# A small helical binder on a release factor glutamine methyltransferase: sixteen steps of substitution

The target is the release factor glutamine methyltransferase from an alphaproteobacterium, possibly a single domain of it. The binder is a minibinder of 64 residues.

Target sequence: MTETTEDRFLDGALKLLQPAKGYRAGADPVFLAAATDAKPDQRVLELGCGVGVALFCLMHRVPDLEVVGVERNPELADLARLNAKAGNFAAEIITADLSELPVNLKARSFDQVIANPPFFDRTRGTSAAETSREGGRGEDTPLATWIDVAVRRLAPGGTLTLIQRTERLQSILSLFDERLGSIRITPLSSREGRPSQNAIVAAKKGGRASLVLEAPLVLHDGARHDGDRDSYSRQAKKILRDGQSLSDVRLVHR

Starting binder sequence: MKIEDMKLDDLLDGAENALVEVKWAYKKGDAKELREDIEMLLLLLDAAIEEFDYEFFGIPRRRR

Predicted complex (target, then binder):
Amino acid sequence: MTETTEDRFLDGALKLLQPAKGYRAGADPVFLAAATDAKPDQRVLELGCGVGVALFCLMHRVPDLEVVGVERNPELADLARLNAKAGNFAAEIITADLSELPVNLKARSFDQVIANPPFFDRTRGTSAAETSREGGRGEDTPLATWIDVAVRRLAPGGTLTLIQRTERLQSILSLFDERLGSIRITPLSSREGRPSQNAIVAAKKGGRASLVLEAPLVLHDGARHDGDRDSYSRQAKKILRDGQSLSDVRLVHR
Amino acid sequence: MKIEDMKLDDLLDGAENALVEVKWAYKKGDAKELREDIEMLLLLLDAAIEEFDYEFFGIPRRRR
């Protein structure tokens, strides 16, 4: 039995169980949900949903979504089901490996597909050297599989939204084939003037618009971390505390 | 949700998407994927006929 904690998201509007040790969701799934421009009654799929943080943040903001989450780790998937029940979220959680999705899921189409693929084991303290050494390419699902599964589950006109480290952007873009276009990249910078180390990448199935690189979303005020995470920028606070969409916090033109 | 529980609208949406993937697999020359995509399209269309018969003619579905 995995020991769990109950963690607060969106300033306590969501209280979700997570494992006490090992993988624990940070801010990335909250930003992924904020960047997902879902509308009521749409069908949403998250690949690698973990305990459901991104899905439930999204469902908290947007009513009447049809939500499916896929997670290969049965303990995380079970926690996602408990979190859905506790929060009264009508979400379907499927325990499955992306390389072997059940036939019933492969028959379905989604307006939104979202993912936060792991990058060389997202746990703190795990080195990049361990990732390059692992038989983990045989145990970890390759990025190409994440993207191909996502594209195949998207209905025409649907949107894939990813959050990932910027060092993977070349790989992500090289894996986007002609089925995906209208690419939009929003860099996330820790502080003004610093290089972005994370980005949100959105692409539309059948999209034909040119790629847009957005101005970075700056997460913290000031040039220097002064010890307290309450230095979040106004836009980051609106996302992390209030659960607002990225479009809403960037104002007007969206 | 199982294919047998899908409504006609959902089955038709699934079939449309399956056809998009058939065309893509054919274009890139992936014979295994092409066959699998055709099989999925056939499965969805077969389910759509059964659901159509139920909804429009009252013919009972099998194995619900």

Enzymes of this family methylate a glutamine in the release factors that end protein synthesis. The site considered here is a patch of the target's surface with mixed character. Much of it is basic: Arg43, Lys106, Arg108, Arg152, Arg153, Arg179 and Lys205. Acidic residues sit at Glu92, Asp177 and Glu178, and a less polar stretch includes Ala107, Leu154, Ala155 and Pro156.

The starting binder met this patch with an N-terminal loop and two helices. The loop lay near the target's Glu92, Asn104 and Ala107. The first helix carried Asp13, Asn17, Glu21, Trp24 and Lys27 across the site, and the second helix added Glu33, Asp37, Met40 and Leu44.

Everything below, structures and outcomes alike, was computed; no binding was measured in the laboratory. Each step started from the best design so far, and "ranked" always refers to predicted binding.

## Step 1: arginine in place of Lys27

Lys27 sits near the end of the binder's first helix. With arginine there, the design ranked about the same, so the starting design remained the best so far. Lysine had lain against the target's Glu178 and formed a salt bridge with it; arginine kept the salt bridge. Both side chains are positively charged, which probably explains why the exchange mattered so little.

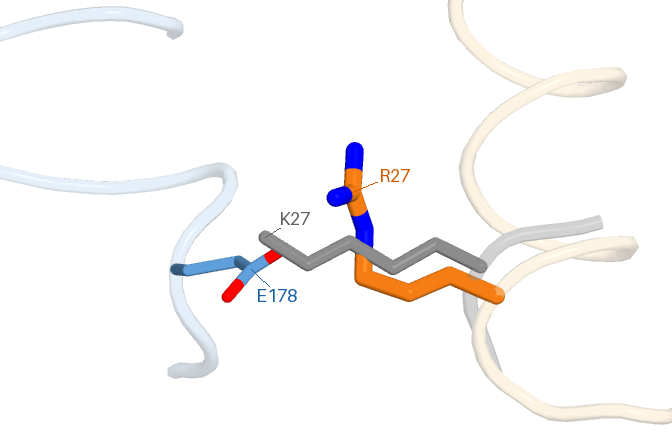
Arginine in place of Lys27 on the binder, with the target's Glu178; the old side chain is gray, the new one orange and the target's residues blue. These views use one predicted model apiece and draw its polar contacts as dashes; only those that persist from model to model count as bonds in the text.

## Step 2: tyrosine in place of Trp24

Trp24, also on the first helix, covered the target's Asp177, Glu178 and Arg179. The tyrosine version ranked about the same and was not carried forward. Tyrosine still covered all three residues and added a hydrogen bond to Asp177. Since both side chains are aromatic, a flat ring may be what this spot needs, with the extra hydrogen bond bringing no visible benefit.

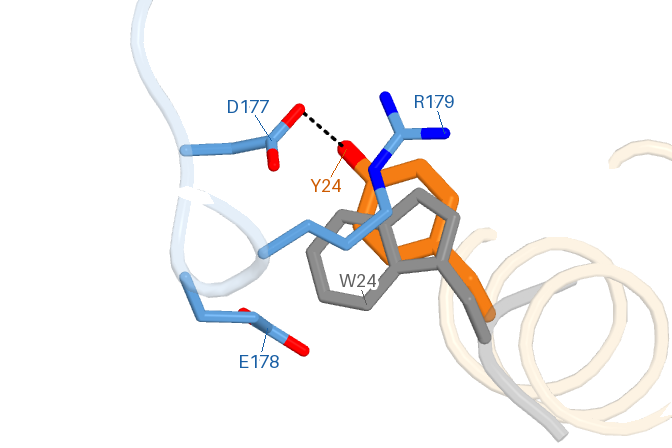
Tyrosine in place of Trp24 on the binder, with the target's Asp177, Glu178 and Arg179.

## Step 3: tyrosine in place of Met1, glutamine in place of Asp37

This step joined a substitution in the N-terminal loop to one on the second helix. The pair ranked worse, and the starting design stayed in place. At position 1, the backbone hydrogen bond moved from the target's Glu92 to its Asn104, while the tyrosine ring rested on Arg108. At position 37, aspartate's salt bridge with the target's Arg152 gave way to a faint touch from glutamine. Glutamine carries no charge, so losing that ionic contact may have hurt, but the two changes cannot be separated here.

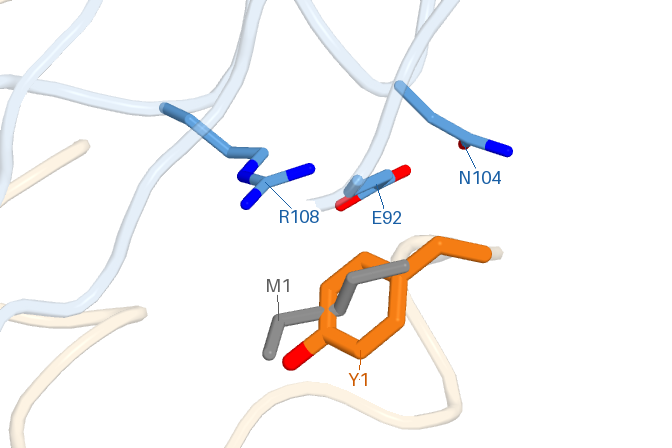
Tyrosine in place of Met1 on the binder, with the target's Glu92, Asn104 and Arg108.

## Step 4: aspartate in place of Trp24

Position 24 came up again, this time with a small acidic side chain. The design ranked worse and was set aside. Tryptophan's broad contact with the target's Asp177, Glu178 and Arg179 disappeared, and aspartate had no reliably placed contact to offer instead. The likely reason is the loss of aromatic surface, which tyrosine had preserved in step 2.

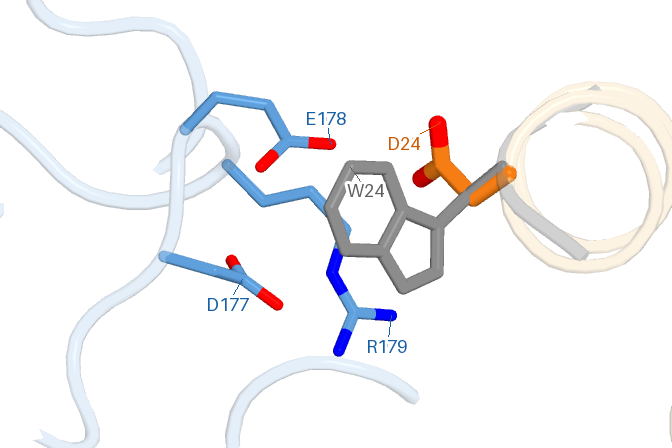
Aspartate in place of Trp24 on the binder, with the target's Asp177, Glu178 and Arg179.

## Step 5: alanine in place of Met40

Met40 lies on the second helix, facing the target's Lys106 and Ala107. Cutting it back to alanine left the ranking about the same, so the best design so far did not change. The much smaller side chain still touched both target residues. Elsewhere contacts were exchanged: the binder's Glu33 gained a salt bridge with the target's Lys106, while Asp13 lost its own with Arg43. The gains and losses may simply have balanced, though the contacts do not settle the matter.

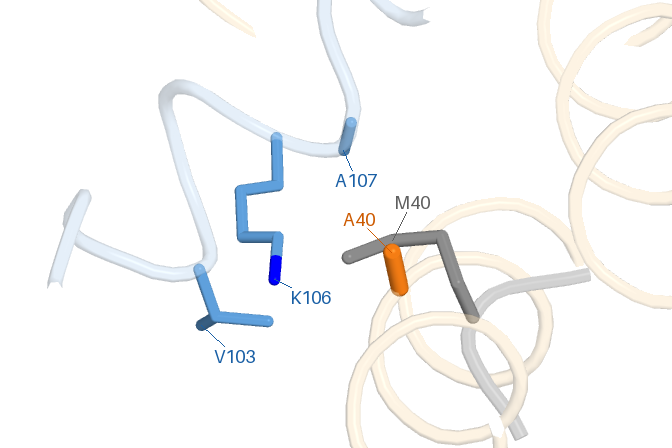
Alanine in place of Met40 on the binder, with the target's Val103, Lys106 and Ala107.

## Step 6: valine in place of Leu43

Leu43, on the second helix, made only marginal contact with the target's Val103. Replacing it with valine produced a design that ranked about the same, and it was not kept. Valine made no steady contact with the target at all. With so little contact to lose, a neutral result is unsurprising.

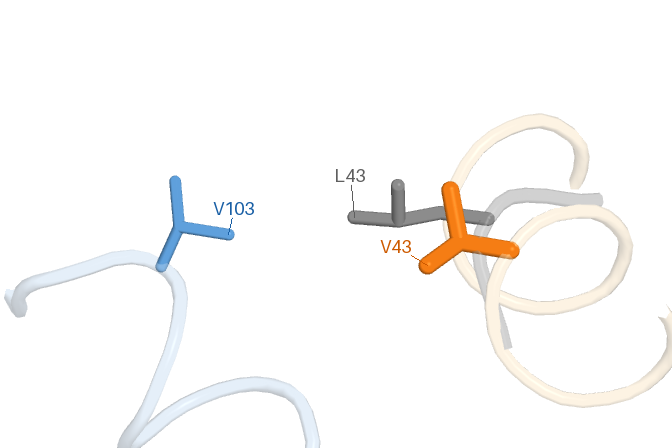
Valine in place of Leu43 on the binder, with the target's Val103.

## Step 7: isoleucine in place of Val20

Val20 sits in the middle of the first helix, where it had only a slight contact with the target's Lys205. The isoleucine version ranked better and became the best design so far. Isoleucine now lay against the target's Pro156. It is larger than valine and equally apolar, so the added greasy surface probably suited the proline.

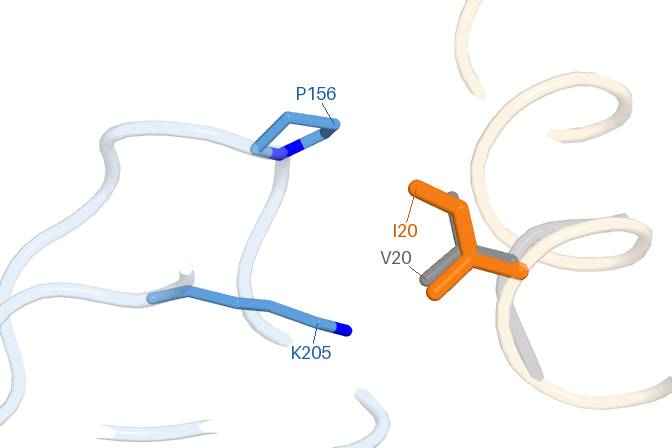
Isoleucine in place of Val20 on the binder, with the target's Pro156 and Lys205.

## Step 8: tyrosine in place of Ile3, glutamate in place of Asn17

One substitution fell in the loop and the other on the first helix. Together they ranked far worse, and the design from step 7 was retained. Ile3 had sat against the target's Ala107, with a backbone hydrogen bond to Asn104. Asn17 had used its side chain to hydrogen-bond to the backbone of Arg152 and Leu154 and to Lys205. Neither replacement had a dependable contact. Two sets of contacts vanished at once, so the damage cannot be assigned to either position.

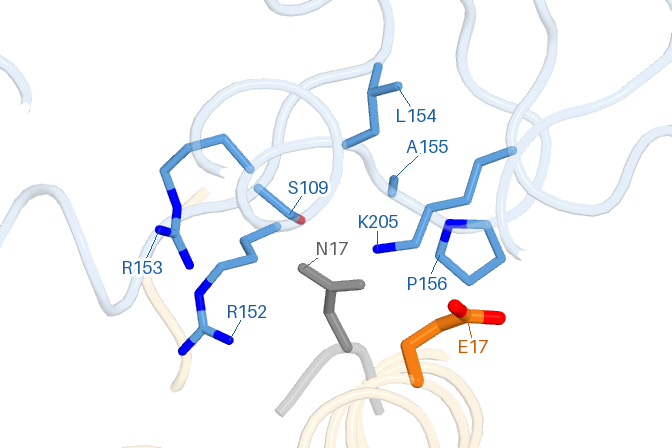
Glutamate in place of Asn17 on the binder, with the target's Ser109, Arg152, Arg153, Leu154, Ala155, Pro156 and Lys205.

## Step 9: glutamine in place of Met1, arginine in place of Trp24

The pair ranked worse, leaving the step 7 design as the best so far. Glutamine at position 1 kept the contacts methionine had made with the target's Glu92 and Arg108. Arginine at position 24 formed a salt bridge with the target's Asp177, but it also lay close to Arg179, which has the same charge, and its contact with Glu178 was gone. Other contacts on the first helix weakened too, including that of Ile20 with Pro156. Losing the aromatic ring is a plausible cause, in line with step 4, but the pairing leaves some doubt.

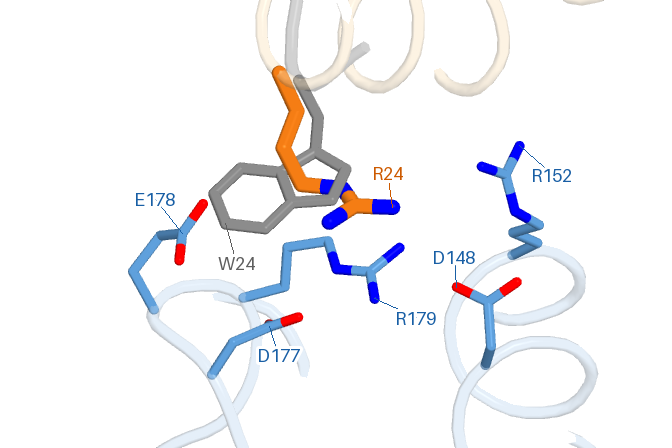
Arginine in place of Trp24 on the binder, with the target's Asp148, Arg152, Asp177, Glu178 and Arg179.

## Step 10: glutamate in place of Leu44

Leu44, on the second helix, lay against the target's Ala107. With glutamate there the design ranked far worse and was discarded. The contact with Ala107 was lost, and glutamate settled into no clear position. A charged side chain is a poor partner for alanine's small apolar surface, although the loss of one contact seems modest for so large a drop.

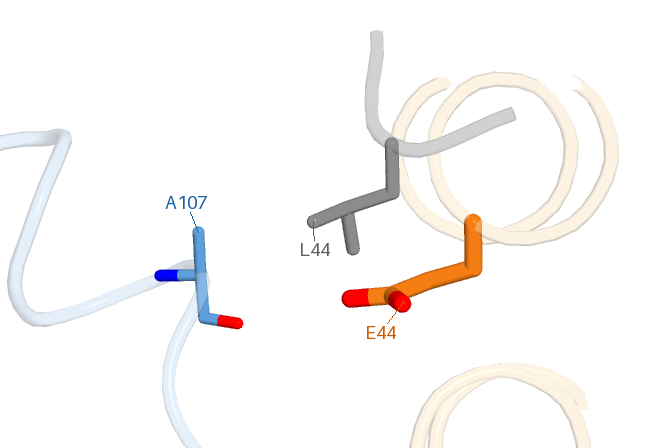
Glutamate in place of Leu44 on the binder, with the target's Ala107.

## Step 11: arginine in place of Lys2

Lys2, in the N-terminal loop, rested on the target's Asn104. The arginine version ranked about the same, so nothing was carried forward. Arginine rested on Asn104 just as lysine had. One long, positively charged side chain had replaced another, and the contact was unchanged.

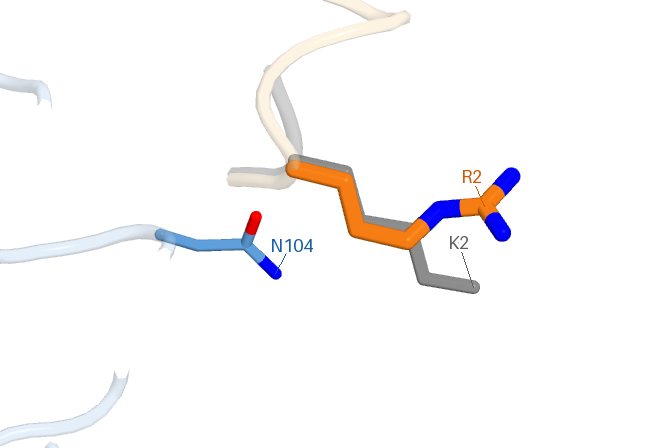
Arginine in place of Lys2 on the binder, with the target's Asn104.

## Step 12: aspartate in place of Ile20

This substitution returned to the position changed in step 7. It ranked worse, and isoleucine stayed. Aspartate made only slight contact with the target's Pro156, and the neighboring Asn17 lost its hydrogen bond to the backbone of Leu154. A short, charged side chain probably cannot replace the apolar surface that isoleucine offered to the proline.

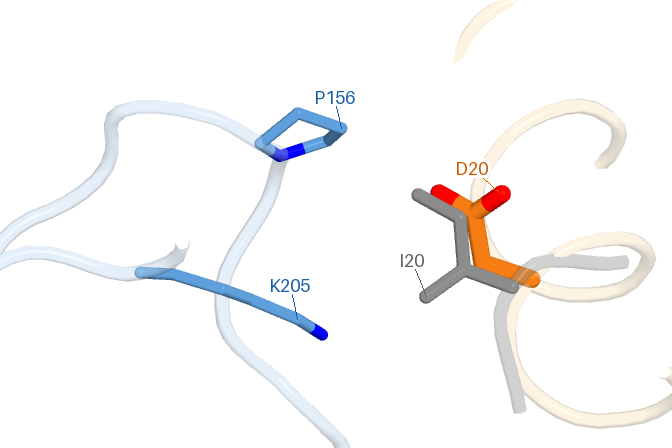
Aspartate in place of Ile20 on the binder, with the target's Pro156 and Lys205.

## Step 13: isoleucine in place of Lys2, phenylalanine in place of Gly14

The first substitution was in the loop and the second near the start of the first helix. The pair ranked better and became the best design so far. Isoleucine at position 2 still touched the target's Asn104. The contacts changed far more at position 14: glycine had scarcely reached the target's Ala107 and Ser109, whereas phenylalanine covered Arg43, Ala107, Arg108 and Ser109. The binder's Asn17 also gained contact with Ser109 and Pro156, while Leu44 lost its contact with Ala107. The large new aromatic surface may account for the gain, but no step tested it apart from isoleucine.

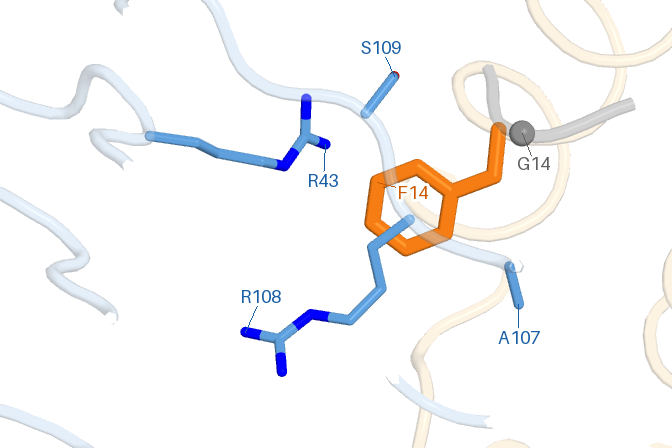
Phenylalanine in place of Gly14 on the binder, with the target's Arg43, Ala107, Arg108 and Ser109.

## Step 14: aspartate in place of Glu21

Glu21, on the first helix, formed salt bridges with three basic target residues: Arg152, Arg179 and Lys205. Aspartate in its place ranked far worse, so the step 13 design was kept. None of those contacts survived with any confidence. The charge was the same and only the length differed, which suggests that the shorter side chain could not reach the three partners.

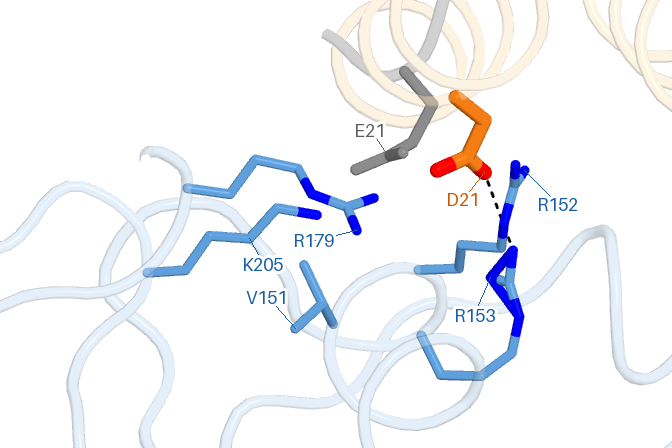
Aspartate in place of Glu21 on the binder, with the target's Val151, Arg152, Arg153, Arg179 and Lys205.

## Step 15: tyrosine in place of Ile20

Position 20 was changed once more, now to an aromatic residue. The design ranked better and became the best so far. Isoleucine had touched only the target's Pro156; tyrosine touched Pro156, Arg179 and Lys205. Its greater size probably let it cover more of the surface while keeping the contact with proline.

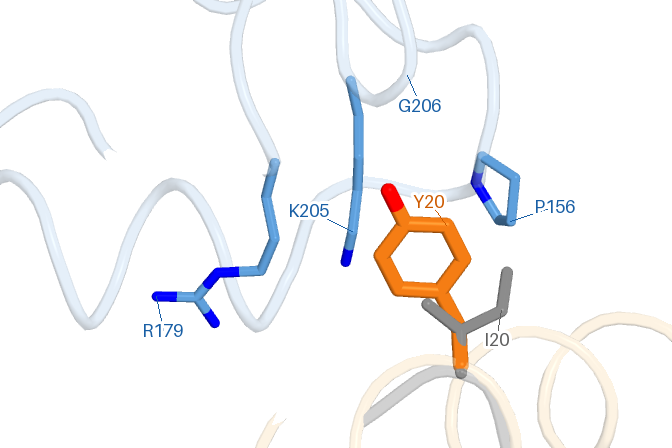
Tyrosine in place of Ile20 on the binder, with the target's Pro156, Arg179, Lys205 and Gly206.

## Step 16: tyrosine in place of Asp37

Asp37, on the second helix, held a salt bridge with the target's Arg152. The tyrosine version ranked worse and was not kept. Tyrosine made a hydrogen bond to Arg152 instead, and the nearby Met40 lost its contact with Lys106. Tyrosine is uncharged, so the missing ionic attraction is the likeliest reason, and the result agrees with the pair in step 3.

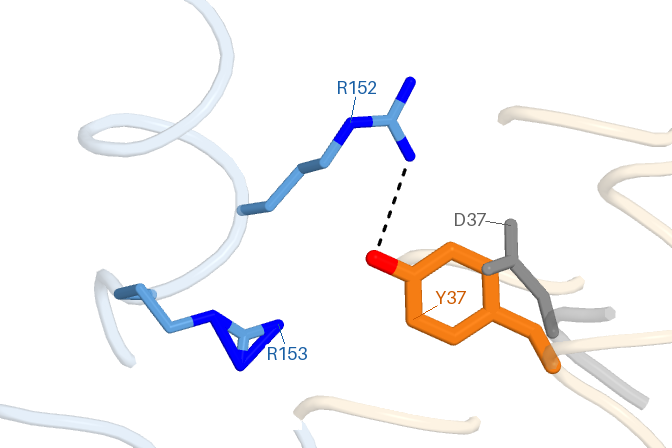
Tyrosine in place of Asp37 on the binder, with the target's Arg152 and Arg153.

## The final design

The best design overall was the one from step 15. It differs from the start at three positions, with isoleucine at 2, phenylalanine at 14 and tyrosine at 20, and it ranked far better than the starting design. Its interface was predicted with confidence.

Final binder sequence: MIIEDMKLDDLLDFAENALYEVKWAYKKGDAKELREDIEMLLLLLDAAIEEFDYEFFGIPRRRR

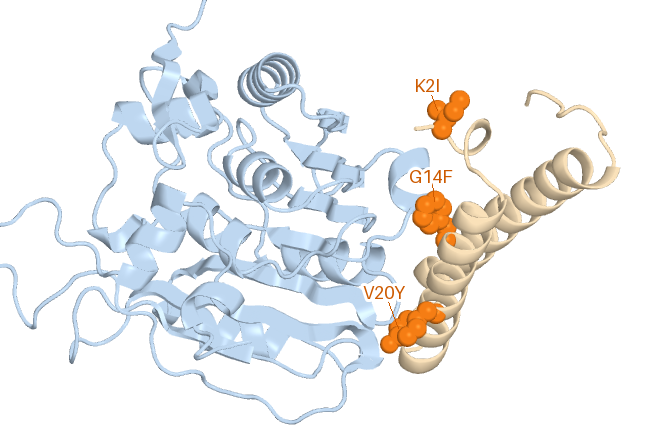
The whole final complex, with the target in pale blue, the binder in pale orange and the side chains that differ from the start shown as orange spheres.

## What this target wants from a binder

The predictions favor a first helix that does most of the work. At position 20, facing the target's Pro156, they favor size and apolar surface: isoleucine ranked better than valine, tyrosine better than isoleucine, and aspartate worse than isoleucine. At position 24, beside Asp177, Glu178 and Arg179, they favor an aromatic ring. Tryptophan and tyrosine ranked alike, aspartate ranked worse, and so did arginine, though it was tested alongside a change at position 1.

Acidic side chains are favored where they meet the target's basic residues, and the details matter. Position 21 calls for glutamate, because even aspartate ranked far worse. Position 37 favors aspartate opposite Arg152; tyrosine ranked worse alone, as did glutamine in a pair.

Phenylalanine at position 14 is promising for its broad contact around Arg43 and Arg108, but it shares its credit with isoleucine at position 2. Ile3 and Asn17 are best left alone, since changing both was very costly and the blame remains undivided. Leu44 should not become glutamate, even though its direct contact with the target is absent from the final design.

Other positions are more forgiving. Lysine and arginine ranked alike at 27 and at 2, as did methionine and alanine at 40, and leucine and valine at 43. The main things to avoid are acidic side chains at positions 20, 24 and 44, and any loss of negative charge or reach where the binder meets the target's Arg152.